Shaping an antibody Fv against a DUF5751 protein from Stygiolobus

The surface that our antibody covered joined a helical stretch, from F44 to L56, to a strand running from Y63 to W68. It belonged to a DUF5751 domain-containing protein from Stygiolobus, of which this sequence may be a single domain. The structures and effects on binding were all a prediction model's presumably reasonable guesses, and none was measured.

The target: MKALLVLVAMKDENLEKTFRKVFADVRSSGSKKAFINVISEQPFHKVVDYIREPMLDNIDIGYELFLWKRDDIAKVVEENSKKEFDGVLLYCDSENRVLIEKLFSQLPNNIRANLLKDNCRNPSV

The starting Fv: VH: EVQLVESGGGLVQPGGSLRLSCAASEITFSGYLMRWVRQAPGKGLEWVSDILNPVNTFYADSVKGRFSISRDNSKNTMYLQMSDLRAEDTAVYYCARVDLLKGLSTDVWGQGTTVTVSS VL: DIQMTQSPASLSASVGDRVTISCQASQDVERYLNWYQHKPGRAPKLLIFDASSLHTGVPSRFSGSGSGTHFTLTISSLQPEDIATYYCLQDYSYPSTFGGGTKVEIK

The two are predicted to dock like this:
């Protein structure tokens, strides 16, 4: 069974839509395991409120959710460097592109080589 | 029916250590926030700690730096490692499951395990 | 830290009485306020989530209302099995904090 690394840094109002796309992309990859990292300055419960419906609709996917602040890049890298991934999925808006690019660049080469989808290079306005 | 069972309580001297366990009977802990709540004799309920995953852990100020919460999803078990125990840590300790998707409500509770810190 | 103040600390009422318990938050907690029933020697039990939503299997005589800083739990017709201590809990921000509890007794 393959595991995916998912990195999300989006404005709050776009989190629900983004998570629906995340789960669609996870299903398309044939994976049933995802380590989903959300970088947000919002309180924990607010993030959960935005993603509630997509998570409920996809309870069959073995996801683990990680909630981070923008200052946590080193911790995100450290935590995910301990794991093996068969793919990496990136989701961000234009405000968070630099953050996600910095984070991704600090991951080990073996993880970065498995980039499957980069939704930061085609930001919607 | 999901059941949570605490274990590891007992009598311990001040400054001592104790590890509590919480085992689930029917469900992986994957996808749930897990919680410890305690009640000291003659007092109300007090939130102690939550864990979502190994890096998203949260503690009451009264236990921060002394208690460490962890989980092993392969064993459906959560742990509370208590160190530098003090008299005020004497309580019944409940483990609980938190439904992230319904108001962070604590929908499943264990029956509790008693910790007594006494010289 | 958000302080939760419950009142009254205790009350006595007759079977069939309407009972109201209040919970005051020191800061706005929106609707992240849940109510629990706790009987001695038993595990606590969820009654109300999201301030006003009735948890599955809880009798309809229980209801919750409020938002922001002031919340109430109401038992429309008190029954003998409702003898317990009732707690509010805010999960709006860490640390999560309980109210001091309200002990309900039958006269």
């Amino acid at each position: 069974m393959k595991a995916l690394l998912v990195l999300v840094a989006m404005k709050d109002e776009n989190l629900e839509k983004t998570f629906r796309k995340v789960f669609a992309d996870v299903r398309s990859s044939g994976s049933k395991k995802a380590f989903i990292n959300v970088i947000s300055e919002q309180p924990f419960h607010k993030v959960v409120d935005y993603i509630r419906e997509p998570m409920l609709d996809n309870i069959d996917i073995g996801y683990e959710l990680f909630l981070w602040k923008r200052d946590d890049i080193a911790k995100v890298v450290e935590e995910n460097s301990k794991k093996e991934f068969d793919g990496v999925l990136l989701y961000c808006d234009s405000e968070n592109r630099v953050l996600i690019e910095k984070l991704f660049s600090q991951l080990p080469n073996n993880i970065r080589a498995n980039l499957l989808k980069d939704n930061c290079r085609n930001p919607s306005v | 029916e999901v059941q949570l069972v605490e274990s590891g309580g007992g009598l311990v001297q001040p400054g001592g250590s104790l590890r509590l366990s919480c085992a689930a009977s029917e469900i992986t802990f994957s996808g749930y926030l897990m919680r410890w709540v305690r009640q000291a004799p003659g007092k109300g309920l007090e939130w102690v700690s939550d864990i979502l995953n190994p890096v998203n852990t949260f503690y009451a100020d009264s236990v921060k730096g002394r208690f460490s919460i962890s989980r092993d999803n392969s064993k459906n078990t959560m742990y509370l490692q208590m160190s530098d125990l003090r008299a005020e840590d004497t309580a019944v300790y409940y483990c609980a499951r938190v439904d992230l998707l319904k108001g962070l409500s604590t929908d499943v509770w264990g029956q509790g395990t008693t910790v007594t810190v006494s010289s | 830290d958000i302080q939760m103040t419950q009142s009254p600390a205790s009350l006595s009422a007759s079977v069939g009485d309407r009972v109201t318990i209040s919970c005051q938050a020191s800061q706005d907690v929106e609707r992240y306020l849940n109510w629990y029933q706790h009987k001695p020697g038993r595990a606590p039990k969820l009654l109300i989530f999201d301030a006003s939503s009735l948890h599955t299997g809880v009798p309809s005589r229980f209801s919750g209302s409020g938002s922001g800083t002031h919340f109430t739990l109401t038992i429309s017709s008190l029954q003998p099995e409702d003898i317990a201590t009732y707690y509010c809990l805010q999960d709006y921000s860490y640390p999560s904090t309980f109210g001091g509890g309200t002990k309900v007794e039958i006269k």

Antibody residues carry H: or L: for the heavy or light chain, numbered sequentially along each, and target residues have no prefix. At the outset, CDR-H2 lay along the strand, CDR-H3 reached F44, R52 and L56, and the light chain met H45, K46 and D49. Each step altered the parent sequence, meaning the best design so far.

We began with F to S at position H:29, G to L at H:31 and D to E at L:91. Predicted engagement of the target intensified greatly. In CDR-H1, the glycine had made no lasting contact, whereas leucine settled against M55, Y63 and L65. H:29 stayed off the target and L:91 still only grazed H45. Covering that hydrophobic patch was a plausible cause, though no substitution was tested alone. All three entered the parent sequence.

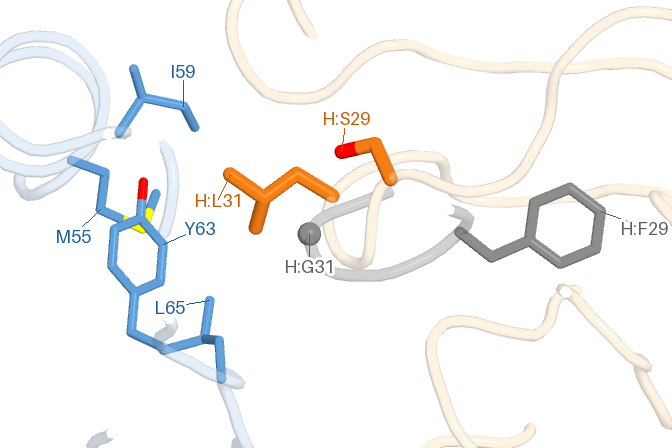
G to L at H:31 and F to S at H:29 with M55, I59, Y63 and L65, old side chains in gray, new in orange and target residues in blue. Dashes in these pictures mark polar contacts in a single prediction; only those that persist from model to model count as bonds in the text.

Next came L to Q at position H:101, in CDR-H3. All told, this variant was predicted to bind more weakly. Leucine had rested on M55 and L56, and glutamine kept only L56. A polar amide probably suited these greasy neighbors less well, and leucine stayed.

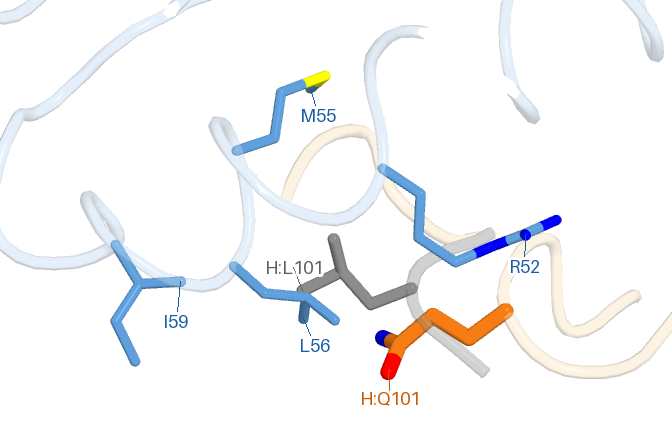
L to Q at H:101, with R52, M55, L56 and I59.

Changing Y to V at position L:94, in CDR-L3, weakened predicted binding. Tyrosine had leaned on F44, while valine made no stable contact, presumably being too short to reach the ring. We kept tyrosine.

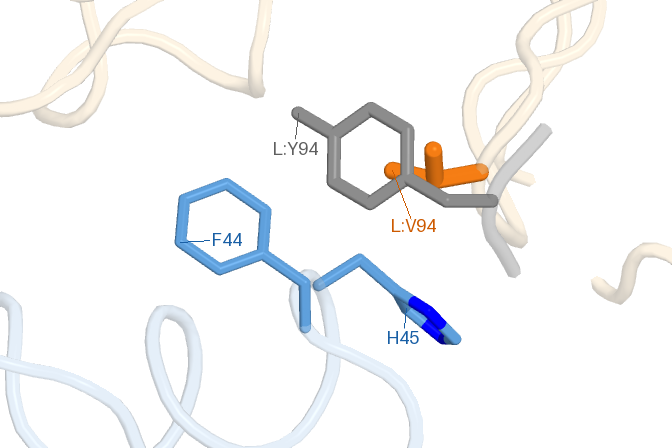
Y to V at L:94, with F44 and H45.

The following step combined L to F at position H:100, Y to F at L:92 and Y to I at L:94. Versus the parent sequence, this was probably a much weaker binder. H:F100 kept F44 and V48 and added L65, but the backbone hydrogen bond to R52 disappeared. L:92 went from resting on P43 to merely brushing it, and isoleucine, like valine, missed F44. The blame could not be apportioned, and none was kept.

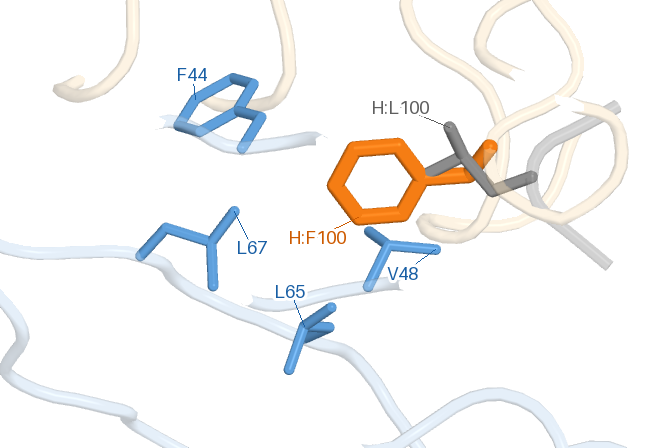
L to F at H:100, with F44, V48, L65 and L67.

With Y to K at position L:92, modelled engagement waned. Lysine traded the P43 contact for packing and a backbone hydrogen bond with H45, while the backbone bond to R52 passed from H:100 to H:101. These contacts did not explain the decline, although a positive charge near K46 may have been unwelcome. The parent sequence stood.

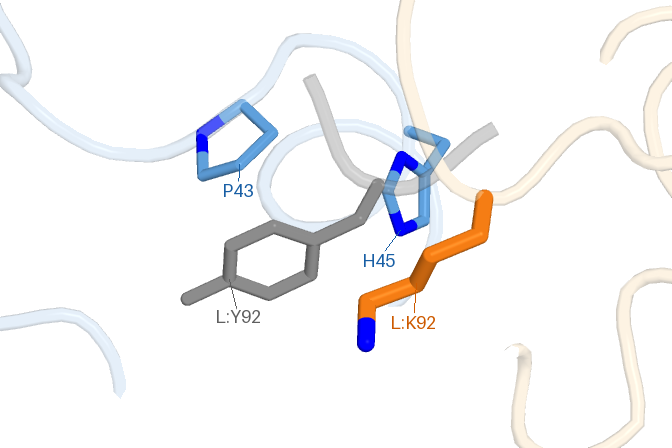
Y to K at L:92, with P43 and H45.

We then tried L to G at position H:101, E to D at L:91 and Y to V at L:94. Overall, this variant was expected to bind more weakly. Glycine gave up the packing on M55 and L56, and valine again lost F44. Aspartate gained a backbone hydrogen bond to H45, but that apparently could not offset removing two large side chains. The set was dropped.

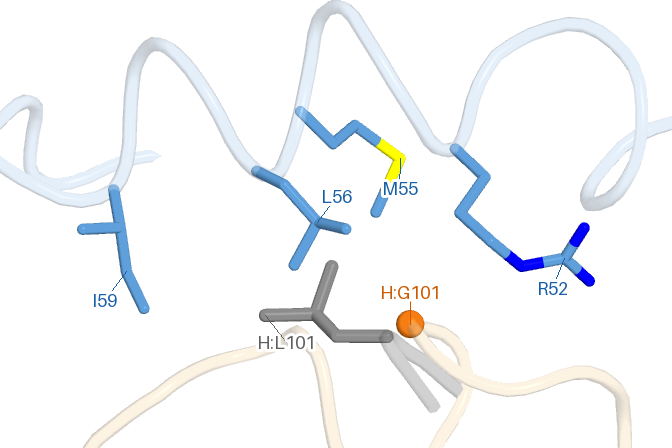
L to G at H:101, with R52, M55, L56 and I59.

Changing Y to L at position L:92 strengthened predicted binding. Where tyrosine had touched P43, leucine lay against K46. A compact, uncharged side chain may have fitted this edge better than a ring or a lysine, though the contacts alone did not settle why. Leucine joined the parent sequence.

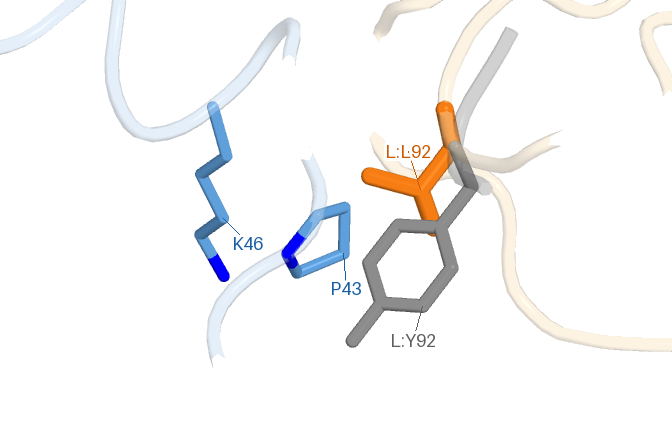
Y to L at L:92, with P43 and K46.

Then came Y to F at position L:32, in CDR-L1. Against the updated parent sequence, it was probably the weaker binder. Tyrosine had packed on K46 and D49 and hydrogen-bonded to D49, whereas phenylalanine held only K46. Since the two differ by just a hydroxyl, its bond to the carboxylate likely mattered. Tyrosine remained.

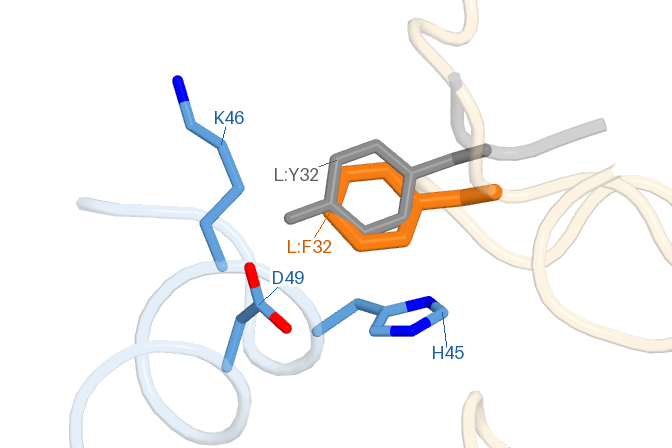
Y to F at L:32, with H45, K46 and D49.

With L to I at position H:52, N to Y at H:56 and L to D at H:104, predicted engagement fell sharply. H:52 still met F44. In CDR-H2, H:56 exchanged its hydrogen bond to the L67 backbone for bonds to the K69 backbone and D72, plus packing on F44 and W68. Aspartate abandoned leucine's contacts with H45 and V48. The whole antibody shifted, and H:L33 and L:Y94 came off F44. The new contacts seemingly did not repay that disruption, and the variant was discarded.

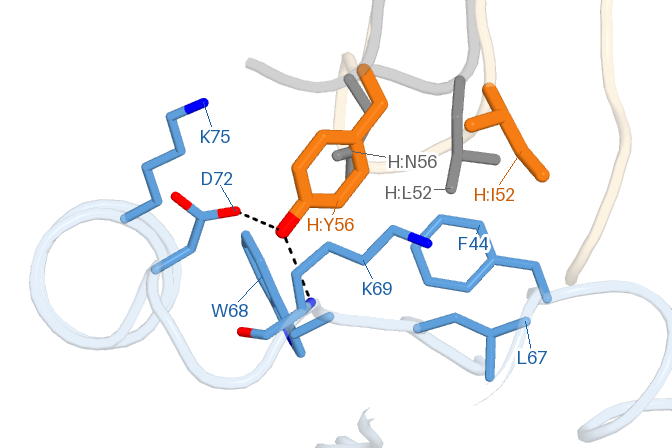
N to Y at H:56 and L to I at H:52, the old binder overlaid on the new pose, with F44, L67, W68, K69, D72 and K75.

Another step paired T to I at position H:57 with G to I at H:103. Taken together, they were predicted to make a stronger binder. H:57 had no lasting contact before or after, and H:103 only skimmed R52 either way. Elsewhere, H:L31 gained packing on M55 and H:N56 on F44, while H:L104 left H45. The benefit may have been indirect, perhaps through steadier loops, and both were carried forward.

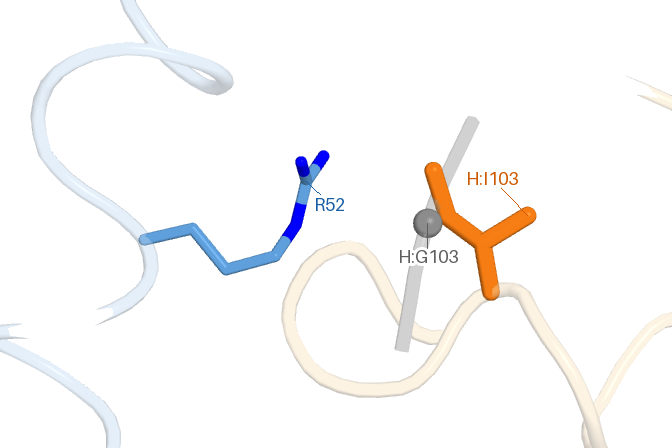
G to I at H:103, with R52.

Changing L to F at position H:31, L to V at H:100 and L to W at H:101 weakened computed binding. H:F31 kept Y63 and reached I59 but lost M55 and L65, and H:V100 lost F44. Tryptophan spread across V48, I51, R52, M55 and L65 while leaving L56. Its broader footprint did not rescue the combination, so the three leucines stayed.

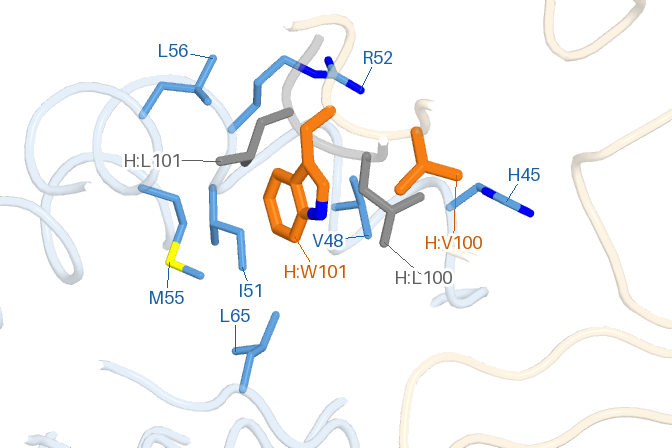
L to W at H:101 and L to V at H:100, with H45, V48, I51, R52, M55, L56 and L65.

For S to T at position H:30, the prediction was a binder about as good as the parent sequence. Both residues hydrogen-bonded to the Y63 backbone and touched E64, so the added methyl group seemed to matter little. Serine was retained.

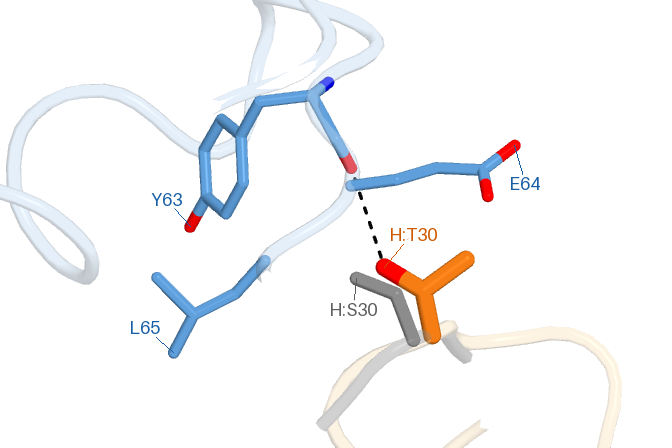
S to T at H:30, with Y63, E64 and L65.

With L to F at position H:33, N to E at H:56 and R to F at L:31, expected engagement waned steeply. Glutamate preserved the bond to the L67 backbone but swapped F44 for F66, and neither phenylalanine made more than a glancing contact. L:Y94 also lost its hold on H45, and H:L31 on M55. No single cause stood out, and we kept none of them.

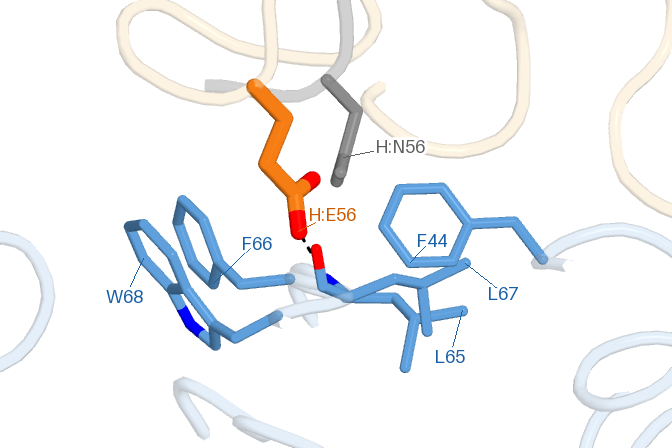
N to E at H:56, with F44, L65, F66, L67 and W68.

We also tried F to V at position H:58 with Y to E at L:94. On balance, this variant was predicted to bind far more weakly. Both rings had packed on F44, and the tyrosine had also hydrogen-bonded to H45. Valine lost contact and glutamate scarcely reached F44. L:E91 picked up H45, but stripping the aromatic partners from F44 probably cost more. Neither was adopted.

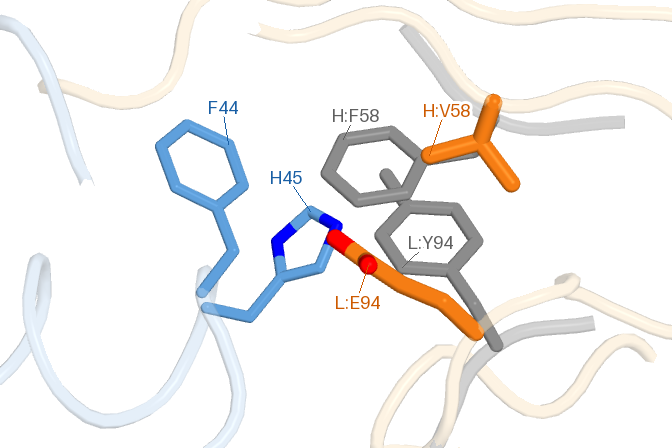
Y to E at L:94 and F to V at H:58, with F44 and H45.

The best design therefore carried H:S29, H:L31, H:I57, H:I103, L:E91 and L:L92. It was predicted to bind far better than the start, with a confidently modelled interface in which L:L92 now lay on P43.

Its sequence: VH: EVQLVESGGGLVQPGGSLRLSCAASEITSSLYLMRWVRQAPGKGLEWVSDILNPVNIFYADSVKGRFSISRDNSKNTMYLQMSDLRAEDTAVYYCARVDLLKILSTDVWGQGTTVTVSS VL: DIQMTQSPASLSASVGDRVTISCQASQDVERYLNWYQHKPGRAPKLLIFDASSLHTGVPSRFSGSGSGTHFTLTISSLQPEDIATYYCLQELSYPSTFGGGTKVEIK

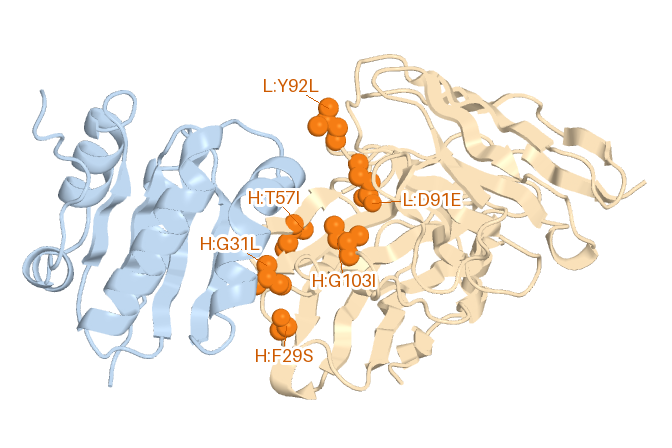
The final complex, with the target pale blue, the binder pale orange and side chains that differ from the start as orange spheres.

So what did this target want? The predictions favored surrounding F44 with hydrophobic side chains, from leucines at H:52 and H:100 and rings at H:58 and L:94. They favored leucine at H:31 over M55, Y63 and L65, at H:101 against L56, and at L:92 near P43 and K46. Among polar contacts, the L:Y32 hydroxyl on D49 had the clearest support. The best model also kept the L:E30 salt bridge to K46 and bonds to the strand backbone from H:N53, H:N56 and H:30, where serine or threonine served.

The predictions argued against giving up the ring at L:94, or placing glutamine at H:101, lysine at L:92 or phenylalanine at L:32. Larger aromatics at H:31, H:56, H:100 and H:101 appeared only in losing combinations, so they deserved caution even where they added contacts.